Mutations at the interface of a nanobody and a MoaD family protein

The target was a MoaD family protein from a Candidatus Bathyarchaeota archaeon.

Target sequence: MSVRVRVLLHANFRETVGKREIIEEINSNSTLRDILDKLAQKYGRDFKQIVDPGTGAISLEFLVSINGRIMRDANVKLNNDDVLILSIPVGGG

Starting nanobody, numbered sequentially along the chain: QVQLQESGGGLVQAGGSLRLSCAASGSKYKFNFMGWYRQAPGKQREFVAISGIDSPVYAGSVKGRFTISRDNAKNTVYLQMNSLEPEDTAVYYCNVLDFYNGYWGQGTQVTVSA

Predicted complex (target, then binder):
């Protein structure tokens, strides 16, 4: 089974991907960490910096939200039609 | 065009309080996140606090002393800063995000004297 997630890309993430929104299909058991890893593999280093690989903690320099909820831990399950916002408010303009 | 109006900065003695305000307008989308960042001289801009639909998130250095709040009808975010320390001296920037974009205010100076 798969889930479909909308990813809204702000700041440098938008510049890297070249789009302000993308749709990602992932396995139904996938976490926020899993989608961030997928994006890092697809689009490169800007996405690799978001999550501490040992703990799953989200770096303070990034804003990551699911449906308006600010996330500090990437080890959370994603649901179908979730809306993610990825932004870097301290470094981008 | 999105417009941000910041106010409430100034000079205050250590232990004092200030209240910052930032009113946002001009987006055709709802402002999902409203927050505050600061930059001290010679340092990088750093996170202070942000408000979304759930409980606000604070930087550890301000937790318990600063309170963020917002008035959604006025698209205005506030930062109540209590127990100010000289280390809180910085330019404070309002940051607001709508569905697609982030916007920055011009900044307001906060100076905390010993």
């Amino acid at each position: 089974m798969s889930v479909r997630v909308r990813v809204l890309l702000h700041a440098n993430f938008r510049e890297t991907v070249g789009k302000r929104e993308i749709i990602e299909e992932i396995n139904s058991n996938s976490t926020l960490r899993d989608i961030l890893d997928k994006l890092a593999q697809k689009y490169g280093r800007d996405f690799k910096q978001i999550v501490d690989p040992g703990t799953g903690a989200i770096s303070l320099e990034f804003l990551v939200s699911i449906n308006g909820r600010i996330m500090r831990d990437a080890n959370v399950k994603l649901n179908n039609d979730d809306v993610l916002i990825l932004s870097i408010p301290v470094g981008g303009g | 065009q999105v417009q941000l109006q910041e106010s409430g900065g100034g000079l205050v003695q250590a232990g004092g309080s200030l209240r910052l305000s930032c009113a946002a307008s001009g987006s055709k989308y709802k402002f999902n996140f409203m927050g505050w960042y600061r930059q001290a001289p010679g340092k990088q801009r750093e996170f202070v606090a942000i408000s979304g639909i759930d409980s606000p998130v604070y930087a550890g250095s301000v937790k318990g002393r600063f309170t963020i709040s917002r008035d959604n009808a006025k698209n205005t975010v506030y930062l109540q800063m209590n127990s100010l320390e000289p280390e809180d001296t910085a330019v404070y920037y309002c940051n607001v995000l709508d569905f697609y974009n982030g916007y920055w205010g011009q900044g307001t100076q906060v100076t905390v004297s010993a």

All structures and binding effects described here were computed rather than measured, and may be mistaken.

(1) Mutating the nanobody's aspartate 54 to glutamate and asparagine 95 to aspartate made predicted binding much weaker. Asp54, in CDR2, had rested against target Arg69, while Asp95 replaced a CDR3 residue that only grazed target Pro89. The variant could not be placed reliably on the target, so the contacts offered no explanation, and neither mutation could be blamed alone.

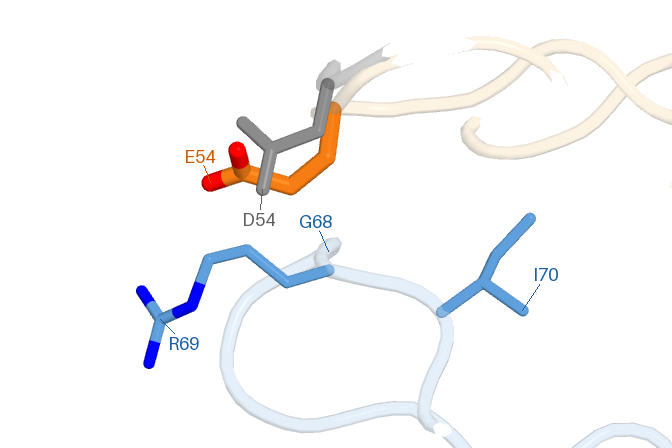
Aspartate 54 to glutamate, overlaid on the earlier pose, with the old side chain gray, the new one orange and target Gly68, Arg69 and Ile70 blue. These views use one predicted model apiece and draw its polar contacts as dashes; the description keeps to bonds found in a majority of the models.

(2) Phenylalanine 99 to isoleucine, in CDR3, left predicted binding about the same. The aromatic ring had lain against target Arg6, Leu8 and Val83. Isoleucine gave up those contacts but preserved the backbone hydrogen bond to target His10. Why the lost packing cost so little was unclear, and the starting nanobody remained the parent sequence.

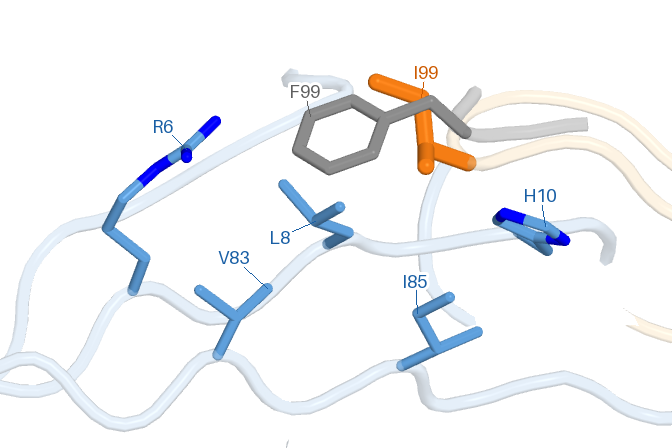
Phenylalanine 99 to isoleucine, beside target Arg6, Leu8, His10 and Val83.

(3) With proline 56 to isoleucine and valine 57 to aspartate, both in CDR2, predicted binding was stronger. Val57 had leaned on target Ile70 and Arg72, whereas Asp57 formed a salt bridge with that arginine. Position 56 made no lasting contact before or after, and binder Ser55 gained a hydrogen bond to the backbone of target Ile70. Charge pairing was a plausible cause, although removing the proline may also have let the loop settle. Both mutations were carried forward.

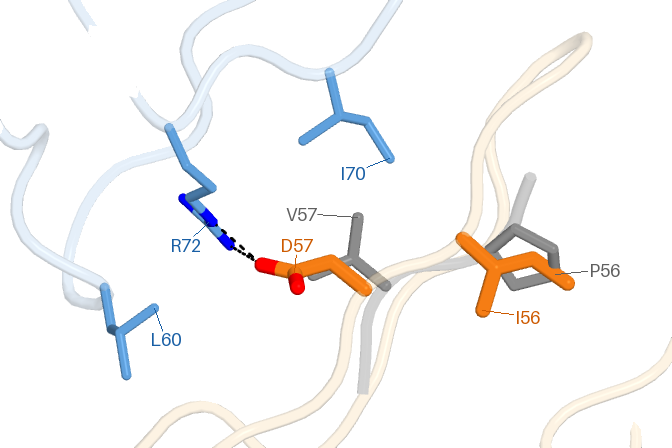
Valine 57 to aspartate and proline 56 to isoleucine, with target Leu60, Ile70 and Arg72.

(4) Isoleucine 50 to aspartate, in CDR2, gave much weaker predicted binding. Ile50 had sat against target Leu63 and Ile70, and no dependable pose emerged for the variant. A carboxylate at this hydrophobic patch would probably have to shed water with no polar partner in return. The mutation was dropped.

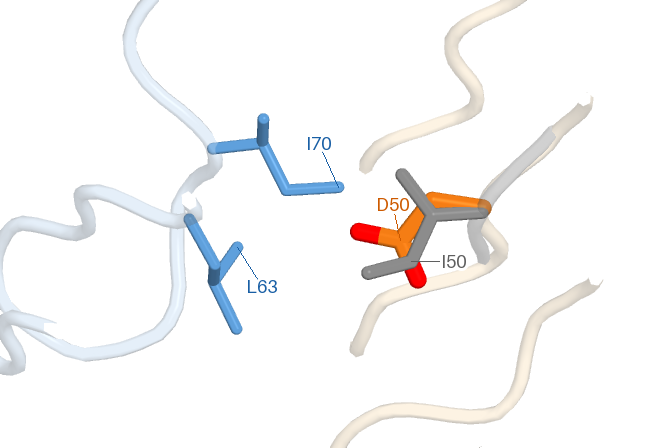
Isoleucine 50 to aspartate, overlaid on the earlier pose near target Leu63 and Ile70.

(5) Changing aspartate 57 to lysine weakened predicted binding. The salt bridge to target Arg72 disappeared, and the lysine merely brushed that residue and target Ser59, Leu60, Phe62 and Ile70. Placing like charges together was presumably unfavorable, which supported a real contribution from the acidic side chain. Asp57 stayed.

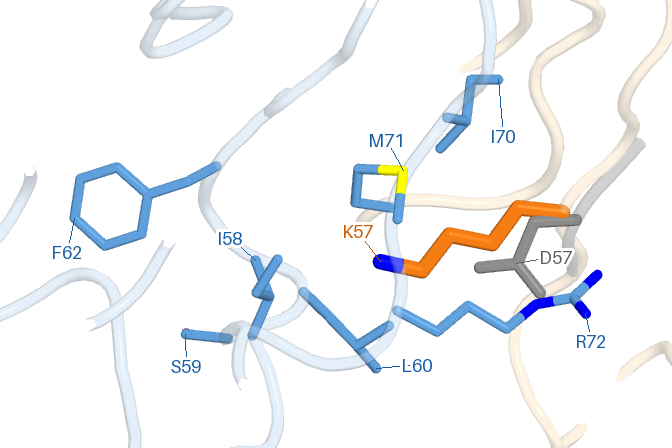
Aspartate 57 to lysine, among target Ser59, Leu60, Phe62, Ile70 and Arg72.

(6) A CDR2 variant combining isoleucine 53 to threonine with serine 55 to threonine showed essentially unchanged predicted binding. Position 53 loosened its contact with target Gly68. Thr55 preserved the hydrogen bond to the backbone of target Ile70 and added packing against target Arg69 and Ile70, while binder Tyr100 lost a hydrogen bond to target Glu21. Gains and losses may have cancelled, and neither mutation was kept.

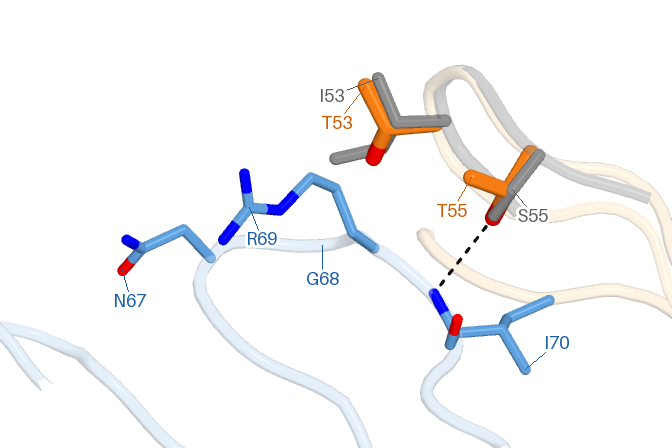
Serine 55 to threonine and isoleucine 53 to threonine, near target Gly68, Arg69 and Ile70.

(7) Aspartate 54 to tyrosine made no appreciable difference to predicted binding. In the parent sequence, Asp54 now formed a salt bridge with target Arg69, and tyrosine lay against that arginine instead. Aromatic rings commonly associate with arginine, so one modest interaction may have replaced another. Asp54 was retained.

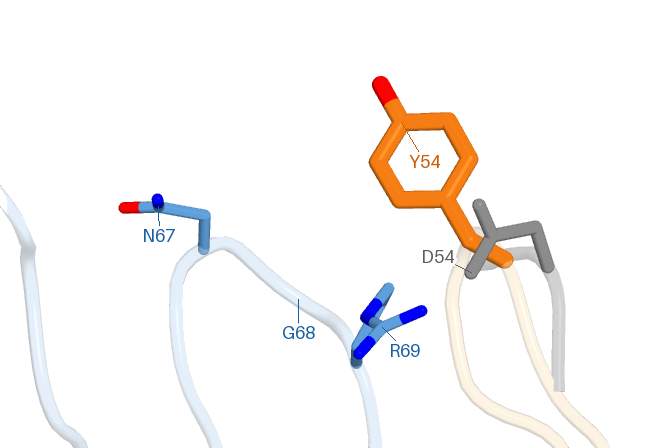
Aspartate 54 to tyrosine, beside target Asn67, Gly68 and Arg69.

(8) Isoleucine 53 to aspartate, together with tyrosine 100 to tryptophan in CDR3, strengthened predicted binding. Trp100 maintained the backbone hydrogen bonds to target His10 and Arg14 and the contact with target Arg20. It traded a hydrogen bond to target Glu21 for packing against both Glu21 and Leu8. Asp53 only skimmed target Gly68, binder Asp54 lost its salt bridge, and binder Ser55 settled against target Ile70. The broader indole ring may have supplied the gain, but it was not tested alone. Both mutations entered the parent sequence.

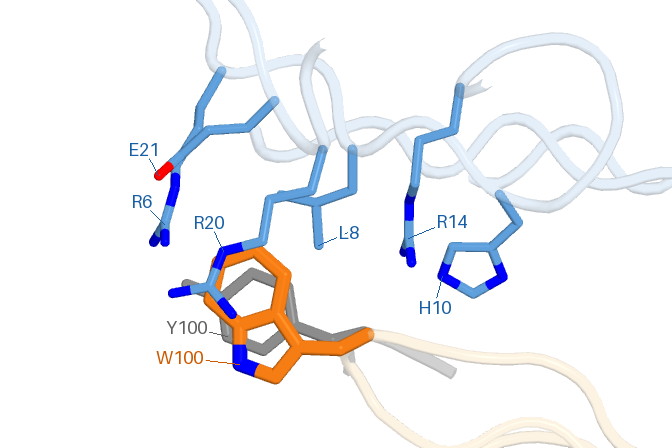
Tyrosine 100 to tryptophan, with target Leu8, His10, Arg14, Arg20 and Glu21.

(9) After aspartate 57 to glutamine and phenylalanine 99 to isoleucine, predicted binding was weaker. Gln57 touched target Ile70 and Arg72 but offered the arginine a neutral hydrogen bond in place of the salt bridge. Ile99 held on to target Leu8 and His10 while losing Arg6 and Val83. Since Ile99 had been tolerated in the starting nanobody, the missing charge seemed the likelier cause, though the background had since changed. The variant was discarded.

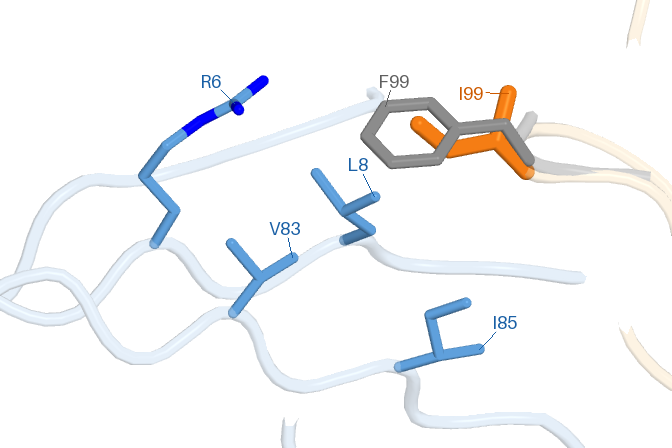
Phenylalanine 99 to isoleucine, near target Arg6, Leu8, Val83 and Ile85.

(10) Pairing aspartate 57 to leucine with tryptophan 100 to phenylalanine produced far weaker predicted binding. Leucine lay against target Arg72 but could not complement its charge. Phe100 kept the backbone hydrogen bonds and the contact with target Arg20, yet the smaller ring no longer covered target Leu8 and Glu21. Both losses may have mattered, and the parent sequence stood.

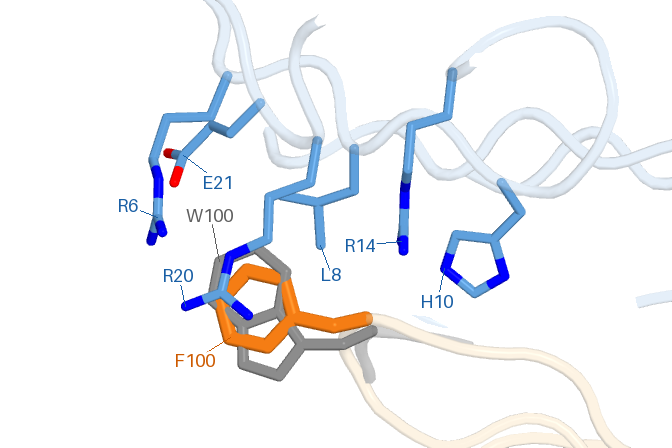
Tryptophan 100 to phenylalanine, with target Leu8, His10, Arg14, Arg20 and Glu21.

(11) Asparagine 32 to leucine, in CDR1, led to stronger predicted binding. Asn32 had made no persistent contact, and Leu32 only just reached target Ile85. A nonpolar side chain may have suited that hydrophobic neighbor better than an amide did, but so light a touch did not fully explain the gain. Leu32 was carried forward.

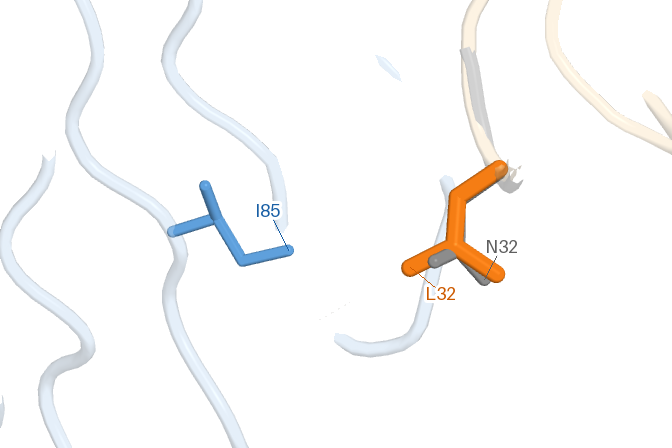
Asparagine 32 to leucine, beside target Ile85.

(12) With serine 55 to tryptophan and asparagine 101 to glutamine, predicted binding became much weaker. Ser55 had hydrogen-bonded to the backbone of target Ile70, and Asn101, in CDR3, to target Arg14. The variant adopted a different pose, with Trp55 against target Leu8, His10 and Ile85, and Gln101 grazing target Ile70. The bulky indole may not have fitted the serine's site, although the mutations were not separated. Neither was kept.

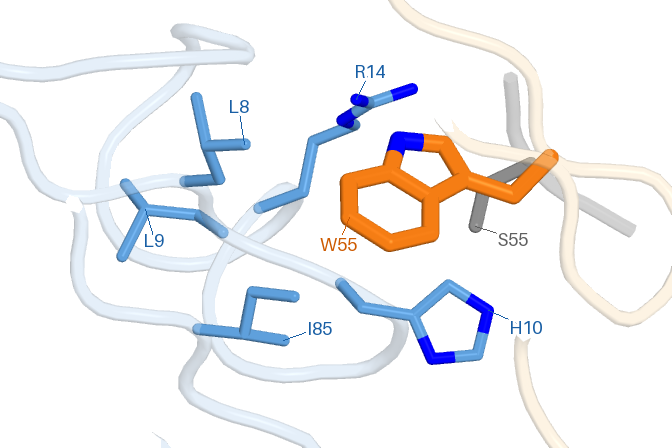
Serine 55 to tryptophan, with the old binder overlaid on the new pose near target Leu8, His10 and Ile85.

(13) The CDR3 mutation leucine 97 to isoleucine made predicted binding stronger. Both isomers rested on target Leu63, so the contacts did not account for the difference. Branching closer to the backbone might have improved the fit or steadied the base of the loop. Ile97 joined the parent sequence.

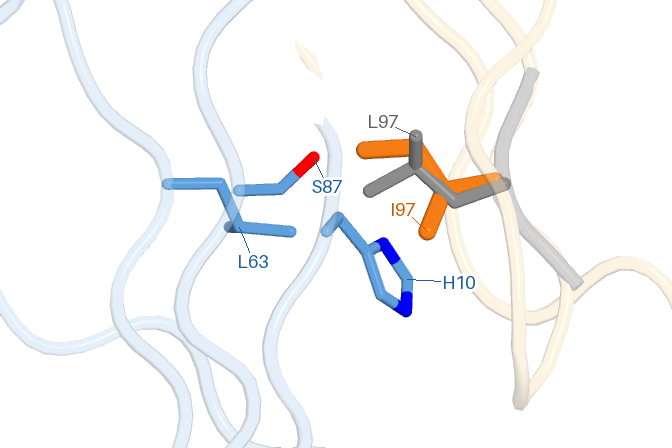
Leucine 97 to isoleucine, with target His10, Leu63 and Ser87.

(14) Phenylalanine 99 to glutamine resulted in weaker predicted binding. Gln99 retained contact with target Leu8 and the backbone hydrogen bond to target His10, but lost target Arg6 and Val83. Elsewhere, binder Ser55 gained contact with target Arg69, and framework Gln44 parted from target Gly93. Given the earlier tolerance of isoleucine, this patch appeared to favor a hydrophobic side chain, not necessarily an aromatic one. Phe99 stayed.

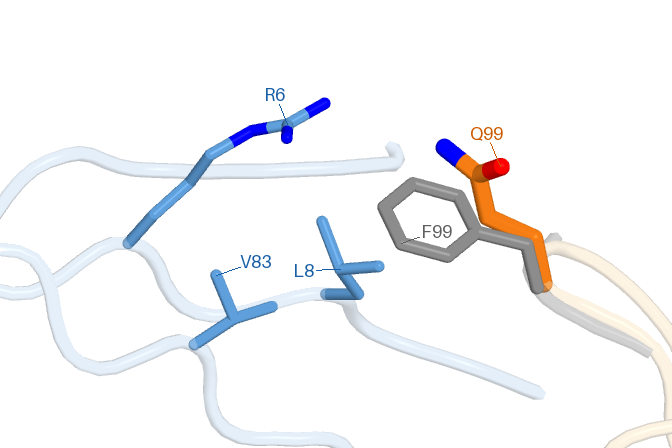
Phenylalanine 99 to glutamine, beside target Arg6, Leu8 and Val83.

(15) For the variant carrying phenylalanine 99 to proline and asparagine 101 to aspartate, predicted binding was far weaker. Pro99 kept the backbone hydrogen bond to target His10 but none of the phenyl ring's packing. Binder Trp100 lost its own bond to His10, and binder Gln44 its contact with target Gly93. Asp101 turned the hydrogen bond to target Arg14 into a salt bridge, but loop distortion by proline may have outweighed any benefit. Both mutations were dropped.

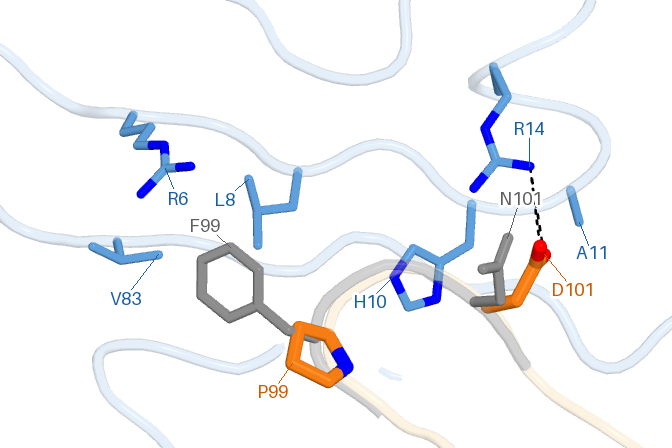
Phenylalanine 99 to proline and asparagine 101 to aspartate, near target Arg6, Leu8, His10, Arg14 and Val83.

(16) Isoleucine 56 to methionine left predicted binding effectively unaltered. Each side chain made only glancing contact with target Ile70, and binder Ser55 ceased to pack against that residue. Position 56 seemed too peripheral for this exchange to matter, and Ile56 remained.

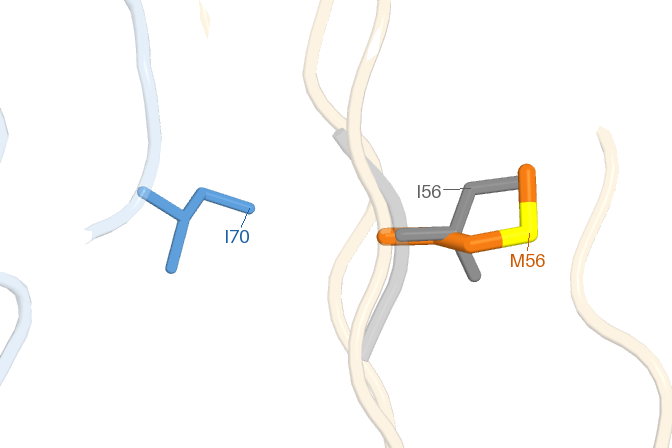
Isoleucine 56 to methionine, beside target Ile70.

(17) Aspartate 57 to threonine plus tryptophan 100 to phenylalanine weakened predicted binding greatly. Thr57 gave up the salt bridge and scarcely reached target Leu60, Ile70 and Arg72, while Phe100 again lost target Leu8 and Glu21. Binder Gln44 and Ser55 also lost packing. As in variant 10, the missing charge and the smaller ring probably shared the cost. The variant was set aside.

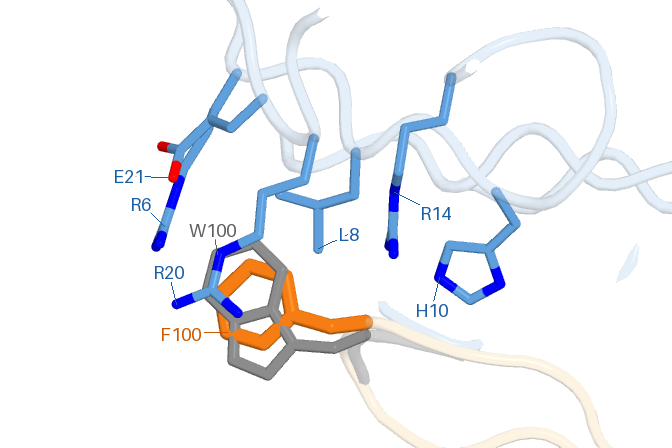
Tryptophan 100 to phenylalanine, among target Leu8, His10, Arg14, Arg20 and Glu21.

(18) With isoleucine 50 to valine, predicted binding stayed about level. The shorter side chain still rested on target Ile70, although binder Gln44 lost contact with target Gly93. Set against the aspartate of variant 4, this suggested that nonpolar character mattered more here than one extra carbon. Ile50 was retained.

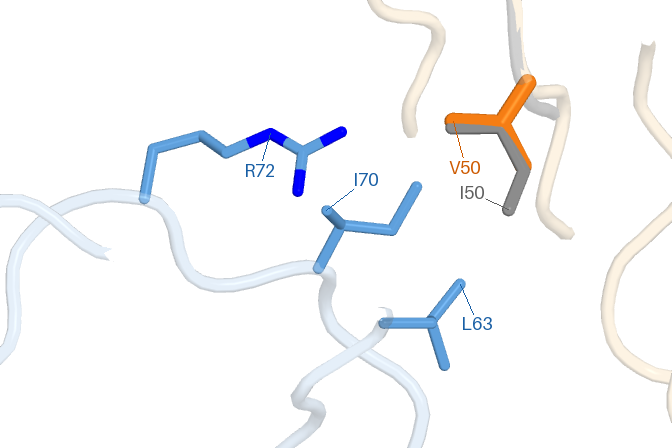
Isoleucine 50 to valine, with target Leu63, Ile70 and Arg72.

(19) Combining phenylalanine 99 to asparagine with asparagine 101 to tryptophan gave much weaker predicted binding. Like glutamine, Asn99 kept target Leu8 and His10 but lost Arg6 and Val83. Trp101 lay against target Arg14 without the former hydrogen bond, and binder Gln44 again left target Gly93. A polar group at a largely nonpolar patch and a lost hydrogen bond could both have contributed. Neither mutation was adopted.

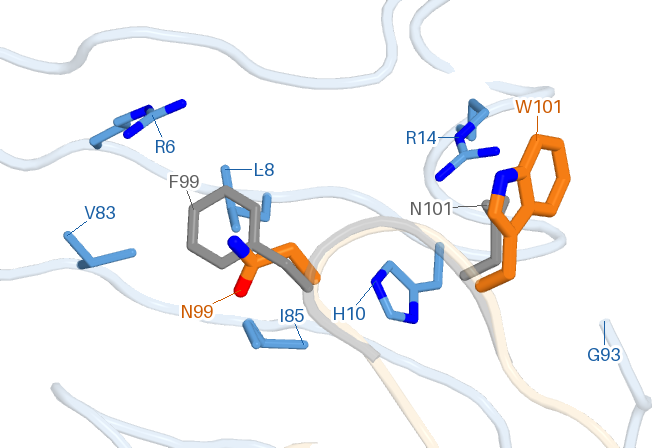
Phenylalanine 99 to asparagine and asparagine 101 to tryptophan, near target Arg6, Leu8, His10, Arg14 and Val83.

The best design overall was variant 13, which differed from the start by Leu32, Asp53, Ile56, Asp57, Ile97 and Trp100. Its predicted binding was much stronger than that of the starting nanobody, and its interface was modelled with confidence.

Final sequence: QVQLQESGGGLVQAGGSLRLSCAASGSKYKFLFMGWYRQAPGKQREFVAISGDDSIDYAGSVKGRFTISRDNAKNTVYLQMNSLEPEDTAVYYCNVIDFWNGYWGQGTQVTVSA

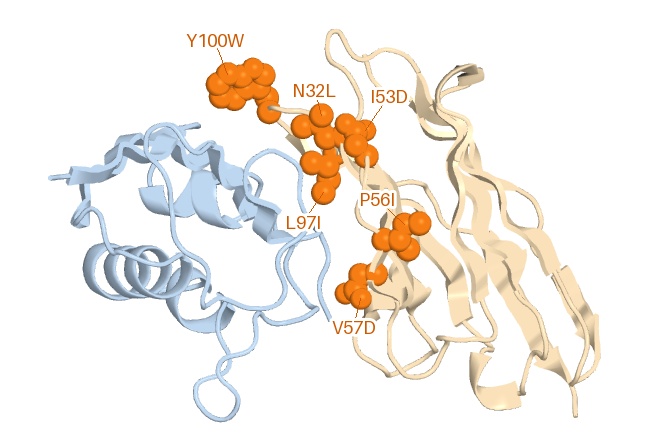
The whole final complex, with the target pale blue, the nanobody pale orange and the side chains that differ from the start as orange spheres.

In CDR2, the predictions favored aspartate at binder position 57, opposite target Arg72, and every variant that removed it fared worse. They also favored isoleucine or valine at 50 against target Ile70, and a small hydroxyl side chain at 55 to bond with that residue's backbone. Positions 53, 54 and 56 were more permissive, and a salt bridge to target Arg69 appeared dispensable.

In CDR3, they favored isoleucine at 97 against target Leu63, a hydrophobic residue at 99 near target Leu8 and Val83, and a backbone able to bond with target His10 and Arg14. Tryptophan at 100 and asparagine at 101 belonged to the preferred arrangement, though both positions were varied only alongside others. In CDR1, leucine was preferred to asparagine at 32. Binder Phe33 and framework Gln44, Arg45, Phe47 and Trp104 completed the modelled interface but were never varied.

The predictions argued against a carboxylate at binder position 50, a positive charge at 57 and a polar side chain at 99. On the less certain evidence of paired mutations, they also disfavored proline at 99, phenylalanine at 100 and tryptophan at 55 or 101.